Substitutions in a minibinder against ribosomal protein uL18

The target is large ribosomal subunit protein uL18 from the Patescibacteria group.

Target sequence, possibly one domain of the protein: MSKVNHTLTKAEKRQRRVRMKVRGTTERPRLHVFRSNIGTYLQVIDDAQGKTLAAASTAGIKVKKGETKTQRAEAAAAELGKKLKSINITKLVFDRGGYKYHGRVKAVAEVIRGQGFEF

Starting sequence of the 70-residue minibinder: QLSKEEKEEIFFEFIYRKWKERKDDIFSSPEYKRLAKENEEKEYELLNEKFDEIILEFEEEFGFYLFDDQ

Predicted complex (target, then binder):
């Protein structure tokens, strides 16, 4: 019998659950993308301390004519990157927050990666 | 009197705490699981609504908006 689709073992299912519970550290904090109908909110979190080390959102950025939600999120990501550099953070763990890696979430991640952050 | 930075810190601490408290229940709910299988657009609408609820709770509880000084 040919297996077209793989079936996850118990260990593989456990590993997926661990990845769904993304956790950051002081040296490699967690970048979380928080989307809402109101805006996009970005946090870099030290889960060991339970504290946000840097944050940015589309709320602090004026809405420009013709600007998409993705373009606004990219601007917030650029601002976050400046803050991260000012506190000497270079390594992150990316938490896509229940969203697939495309659209606004991908755009944020690509801006941050393009600024030299490792995750 | 709170600075803009202090308001942002309070806001992001609030949404971090509230999302951490709620996310497991949301992701385990039958409604979310059904939408995640059947309708990605409505799945994301549900997530956006849950985030909006947290933001509205912040505004009600703290009596200020992060965005007053845009």
């Amino acid at each position: 019998m040919s297996k077209v689709n793989h079936t996850l073992t118990k260990a593989e299912k456990r590993q997926r659950r661990v990845r769904m519970k993304v956790r950051g550290t002081t040296e490699r904090p967690r970048l979380h993308v928080f989307r809402s109908n109101i805006g996009t909110y970005l946090q870099v979190i030290d889960d060991a301390q339970g504290k946000t080390l840097a944050a940015a959102s589309t709320a602090g950025i004026k809405v420009k004519k013709g600007e998409t939600k993705t373009q606004r999120a990219e601007a917030a990501a650029a601002e976050l990157g400046k803050k991260l550099k000012s506190i000497n953070i270079t390594k992150l763990v990316f938490d896509r927050g229940g969203y697939k890696y495309h659209g606004r979430v991908k755009a944020v991640a690509e801006v941050i990666r393009g600024q030299g952050f490792e995750f | 009197q709170l600075s803009k930075e202090e308001k942002e810190e309070i806001f992001f601490e609030f949404i971090y705490r509230k999302w951490k408290e709620r996310k497991d229940d949301i992701f385990s709910s039958p409604e979310y699981k059904r939408l995640a299988k059947e309708n990605e657009e409505k799945e994301y609408e549900l997530l956006n609504e849950k985030f909006d609820e947290i933001i509205l709770e912040f505004e009600e509880e703290f009596g200020f908006y992060l965005f007053d000084d845009q």

All structures and binding outcomes here are computational estimates, and none has been measured.

Variant 1. The starting design serves as the template for F51→N. In binder helix 3, F51 lies against target F34, R35, S36 and Y99. The calculation favors the variant, which becomes the template. N51 keeps contact with F34 and S36 and forms a hydrogen bond to the R35 backbone, while binder W19 gains contact with target G97. Pairing with a backbone polar group appears to be worth more here than the broad coverage of a phenyl ring.

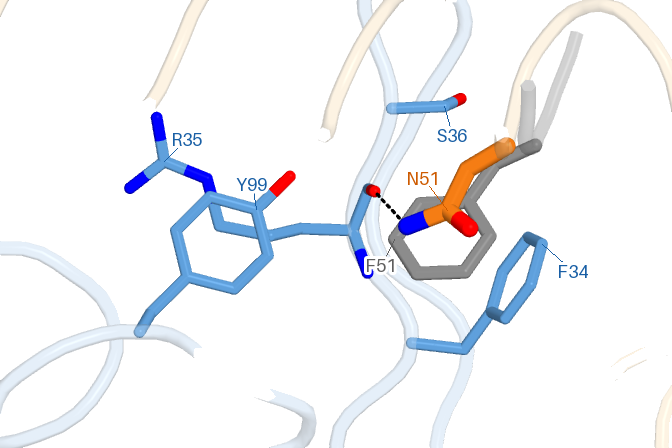
F51→N beside target F34, R35, S36 and Y99, with the old side chain in gray, the new one in orange and target residues in blue. Only one of the repeated predictions is pictured each time, with dashes for its possible hydrogen bonds; the text goes by what most predictions agree on, which may be fewer bonds.

Variant 2. Y16→Q replaces a helix 1 tyrosine that rests on target I45 and G50. The substitution is strongly disfavored, and the template is kept. No reliable bound arrangement is predicted, so the contacts of Q16 cannot be described. A flexible, polar amide is probably a poor replacement for a ring covering this nonpolar patch.

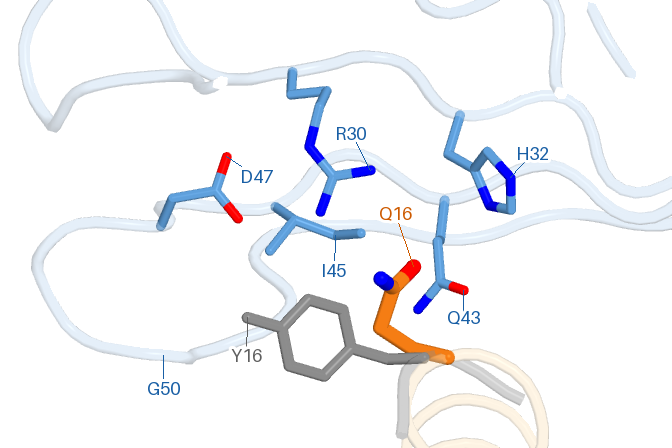
Y16→Q with target R30, H32, Q43, I45, D47 and G50.

Variant 3. F67→K alters a residue of the binder's C-terminal loop that contacts target A59. This variant is favored and carried forward. K67 only grazes A59, but binder Y65 now meets target I38, and binder D68 forms a salt bridge with target R72. A hydrogen bond from the binder's F12 backbone to target Q43 is lost. The benefit may come from the loop settling differently, since the lysine itself contributes little contact.

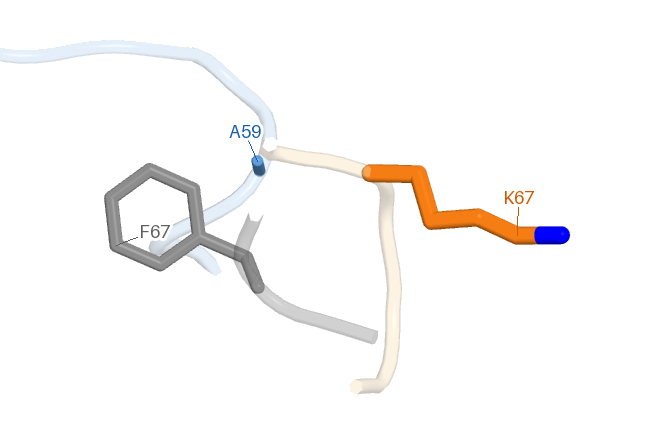
F67→K near target A59, with the old binder superimposed on the new pose.

Variant 4. K20→E reverses the charge of a helix 1 residue that has no persistent contact with the target. The calculation shows no clear preference, and the template retains K20. E20 forms a salt bridge with target R30, and the bond from binder F12 to target Q43 returns. However, binder K23 now sits near R30, and repulsion between these positive groups may offset the gains.

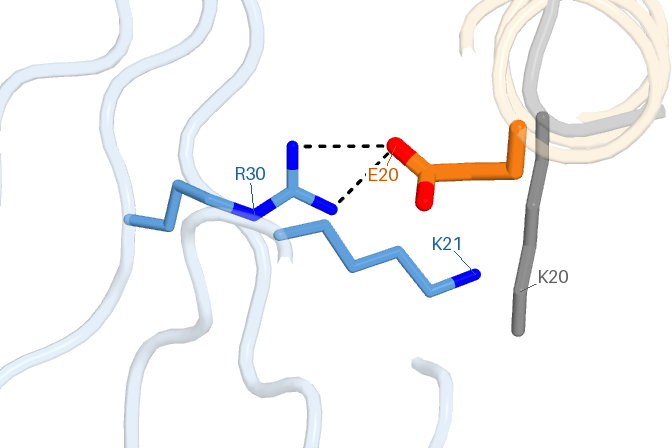
K20→E with target K21 and R30.

Variant 5. N51→Y replaces the asparagine that touches target F34 and bonds to the R35 backbone. The result is essentially level with the template, so N51 stays. Y51 spreads over target F34, R35, S36, G97 and Y99 and forms a hydrogen bond to the G97 backbone, while binder W19, N48 and Y65 each give up some contact. Tyrosine may match asparagine because it too reaches the target backbone with a polar group, which phenylalanine lacks.

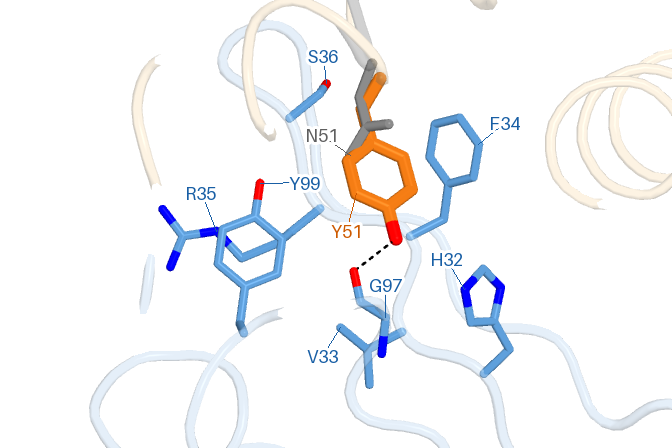
N51→Y among target F34, R35, S36, G97 and Y99.

Variant 6. E40→D shortens an acidic side chain in helix 3 that is hydrogen-bonded to target H102. The variant is neither favored nor disfavored, and E40 is kept. D40 lies against target K100 and forms a salt bridge with it in place of the H102 bond. One polar interaction with this target loop seems to stand in for another.

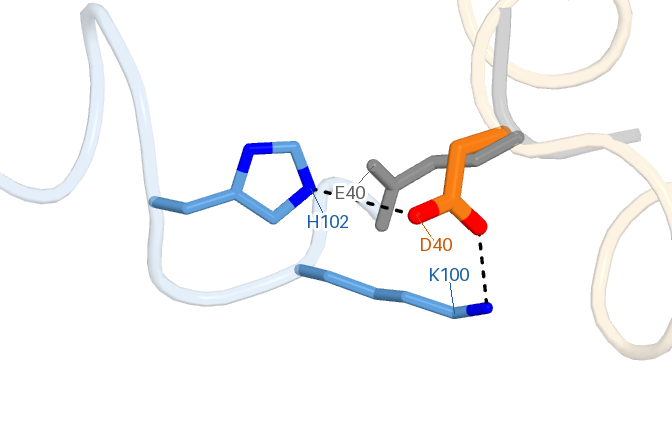
E40→D near target K100 and H102, with the old binder superimposed on the new pose.

Variant 7. I15→Y changes a helix 1 residue seated against target F34 and Y41. The calculation disfavors it by a wide margin, leaving the template unchanged. Y15 touches target H32 and F34 but no longer Y41. Binder F11 and F12 gain contact with F34, whereas binder W19 leaves target G97 and binder D52 leaves target I38. The larger ring probably does not fit the space that isoleucine fills, and so disturbs both contacting helices.

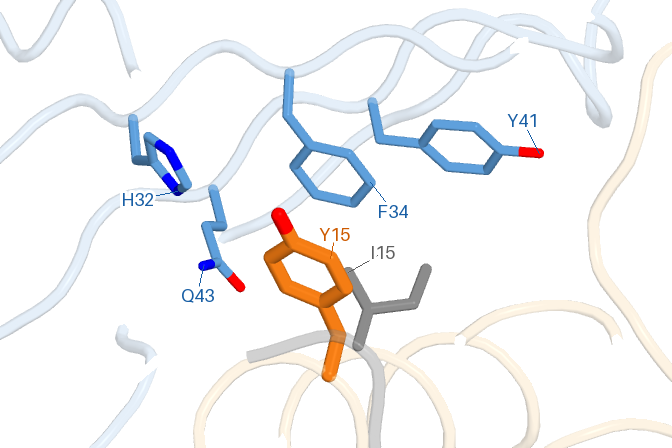
I15→Y with target H32, F34, Y41 and Q43.

Variant 8. N51→V puts a branched, nonpolar side chain in place of the amide that contacts target F34 and the R35 backbone. This substitution is heavily disfavored and is not retained. V51 touches target F34 and S36 but makes no hydrogen bond, and losses elsewhere include the salt bridge between binder E43 and target K100. Valine and phenylalanine both rank below asparagine while tyrosine matches it, which suggests that bonding to the target backbone matters more here than size.

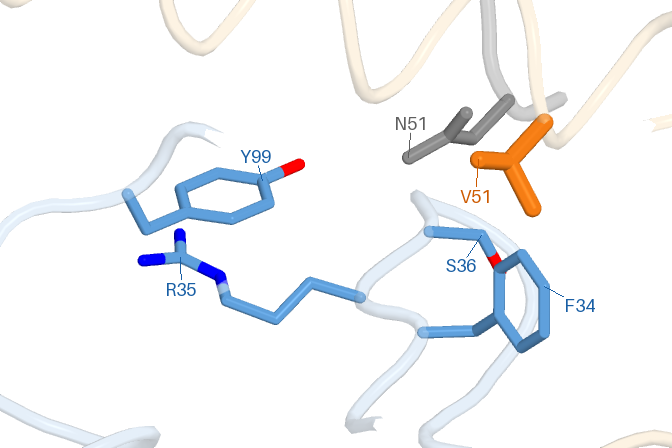
N51→V with target F34, R35, S36 and Y99.

Variant 9. W19→Y exchanges aromatic residues in helix 1, where tryptophan contacts target H32, F34 and G97. The calculation favors tyrosine, and it enters the template. Y19 stays against H32 and F34 and forms a hydrogen bond to the G97 backbone, and the bond from binder F12 to target Q43 reappears. The likely advantage is a smaller ring that preserves the aromatic contacts while placing a hydroxyl near the target main chain.

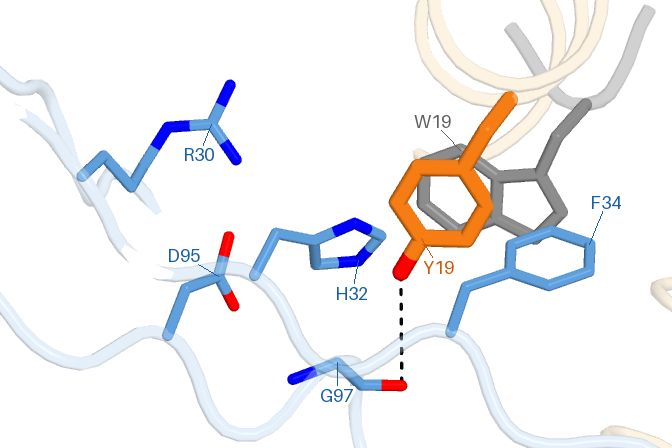
W19→Y with target R30, H32, F34, D95 and G97.

Variant 10. E43→F replaces a helix 3 glutamate that forms a salt bridge with target K100. The variant is disfavored, and E43 remains. F43 makes only glancing contact with target G98. The binder apparently gives up a charge pair without finding a surface on which to bury the ring.

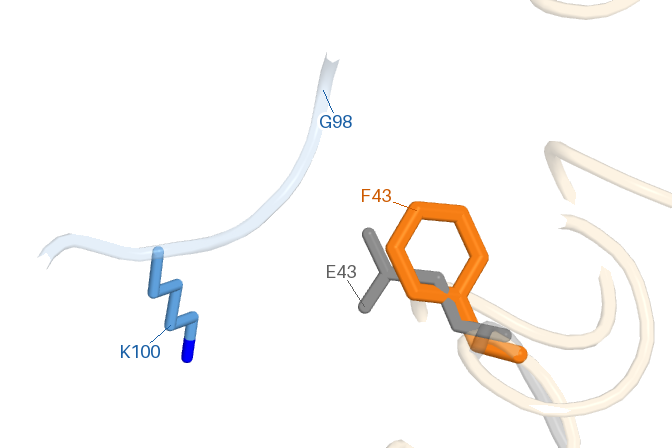
E43→F with target G98 and K100.

Variant 11. Y65→I changes a binder loop residue that leans on target I38. Favored by the calculation, this variant becomes the template. I65 is only marginally in contact with I38, and no other contact changes, so the interface does not explain the improvement.

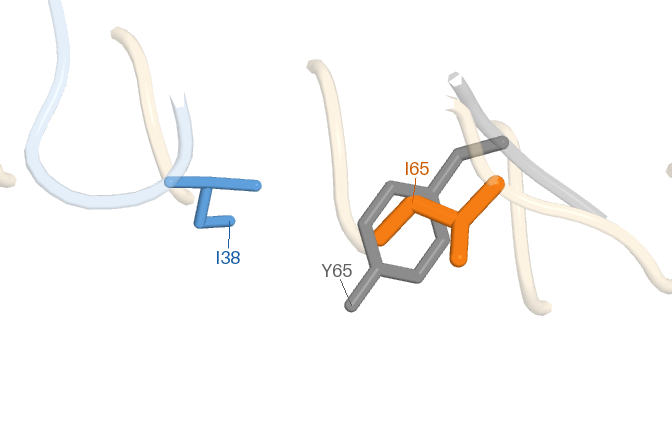
Y65→I beside target I38.

Variant 12. D69→L replaces an aspartate near the binder's C-terminus that lies against target V63. The calculation disfavors leucine, and the template keeps D69. L69 merely brushes target G60. Binder D52 gains a hydrogen bond to target S36, but binder D68 loses its main-chain pairing with target I38, and binder I15 loses contact with target Y41. Leucine may shift the loop out of register without finding a nonpolar partner.

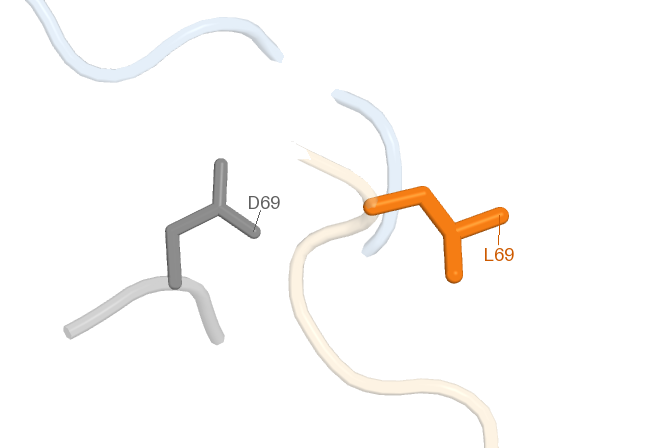
D69→L, with the old binder superimposed on the new pose and no target residue near enough to be drawn.

Variant 13. N48→F replaces a helix 3 asparagine that sits against target S36 and N37 and is hydrogen-bonded to N37 and Y99, the latter through its backbone as well. The substitution is disfavored and set aside. F48 contacts target R35, S36 and N37 but makes none of those bonds, and binder L47 parts from target G98. Nonpolar contact seems unable to replace the polar network.

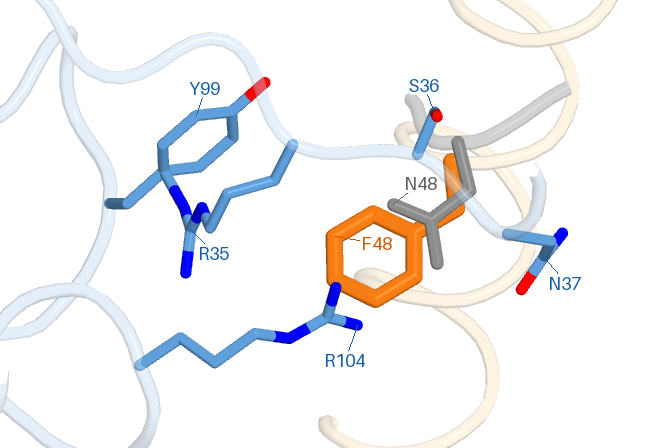
N48→F with target R35, S36, N37 and Y99.

Variant 14. D68→E lengthens a binder loop residue that pairs backbone to backbone with target I38, bonds to T58 and forms a salt bridge with R72. The calculation rates the two designs about equally, so D68 stays. E68 preserves the I38 and T58 bonds, adds contact around target G39 and moves its salt bridge to target K69. Either acid can apparently hold the loop in place and reach a positive partner.

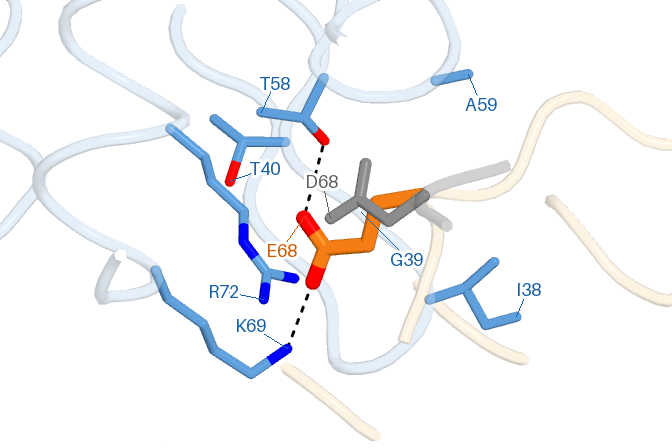
D68→E with target I38, G39, T58, K69 and R72.

Variant 15. N48→D places a charge on the binder residue that touches target S36 and bonds to N37 and Y99. The outcome is neutral, and N48 is retained. D48 keeps the bonds to Y99 and trades the S36 and N37 contacts for a salt bridge with target R35. Together with the phenylalanine result, this points to a preference for a small polar side chain that can engage Y99.

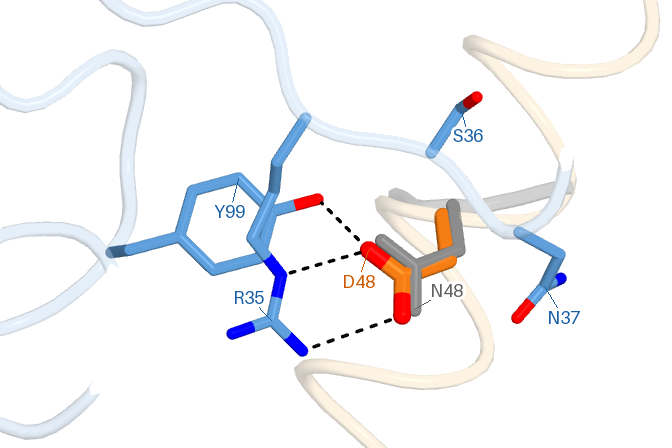
N48→D with target R35, S36, N37 and Y99.

Variant 16. F12→I replaces a helix 1 residue whose ring covers target Y41, Q43, A55 and A56 and whose backbone bonds to Q43. Isoleucine is disfavored, and the template stands. I12 still reaches Y41, Q43 and A55, but the A56 contact and the hydrogen bond disappear. New interactions of binder E8 with target K83, and of binder Y16 with target R30 and H32, do not compensate. A flat ring probably spans these target strands better than a branched chain.

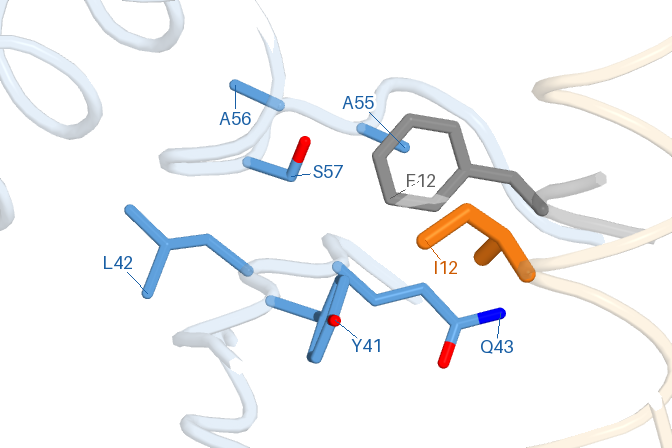
F12→I with target Y41, Q43, A55 and A56.

Variant 17. Y44→P changes a helix 3 tyrosine that lies against target Y99 and H102 and forms hydrogen bonds to H102 and the K100 backbone. The calculation strongly disfavors the variant, and Y44 is kept. P44 has no lasting contact with the target. Binder E40 exchanges its bond to H102 for one to K100, and binder L47 loses target G98. Both the loss of the tyrosine's interactions and proline's tendency to distort helices probably contribute, and this variant cannot separate them.

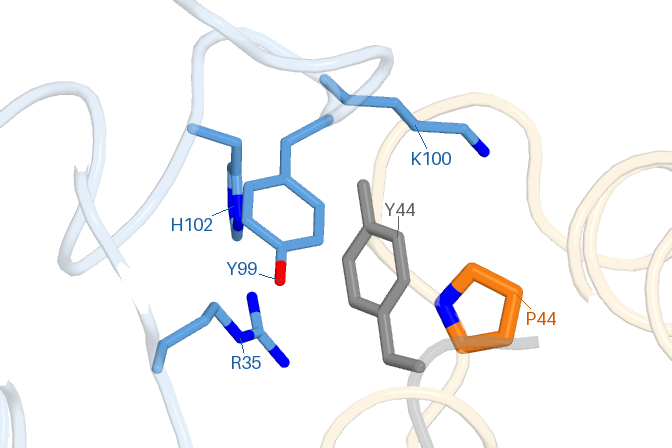
Y44→P with target R35, Y99, K100 and H102.

The best design overall is variant 11, which carries W19→Y/F51→N/Y65→I/F67→K. The calculation strongly favors it over the starting design, and its interface is predicted with confidence.

Final sequence: QLSKEEKEEIFFEFIYRKYKERKDDIFSSPEYKRLAKENEEKEYELLNEKNDEIILEFEEEFGFILKDDQ

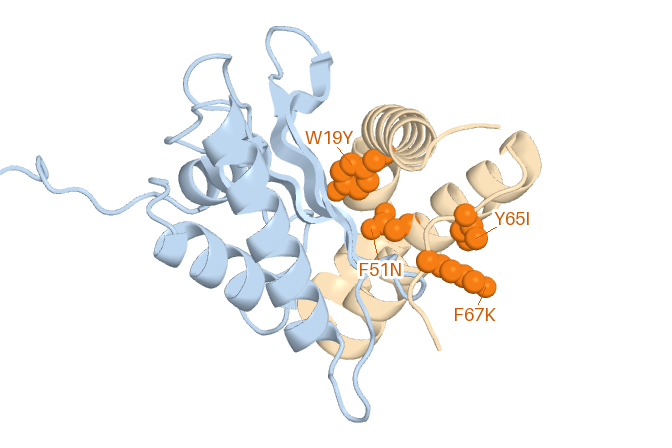
The final complex, with the target in pale blue, the binder in pale orange and side chains that differ from the start as orange spheres.

Against this target, the predictions favor a binder that lays a largely aromatic helix face over the strands. That means a ring at binder position 12 for target Y41, A55 and A56, another at 16 for target I45 and G50, and a compact nonpolar residue at 15 for target F34 and Y41. Tyrosine is preferred to tryptophan at 19, although its bond to target G97 does not appear in the final model.

Along helix 3, the predictions favor polar partners for the target's loops and backbone. These are tyrosine at binder position 44 for target Y99, K100 and H102, asparagine or aspartate at 48, and a side chain at 51 that can bond to the target main chain. Acids at binder positions 40 and 43 suit the region around target K100. In the binder's loop, either acid serves at 68, and isoleucine at 65 and lysine at 67 are preferred to the original aromatics despite making little contact.

The predictions argue against a bulky ring at binder position 15, removal of the rings at 12 and 16, proline at 44, and purely nonpolar side chains at 43, 48, 51 or 69. An added salt bridge or a wider contact surface does not by itself ensure better predicted binding.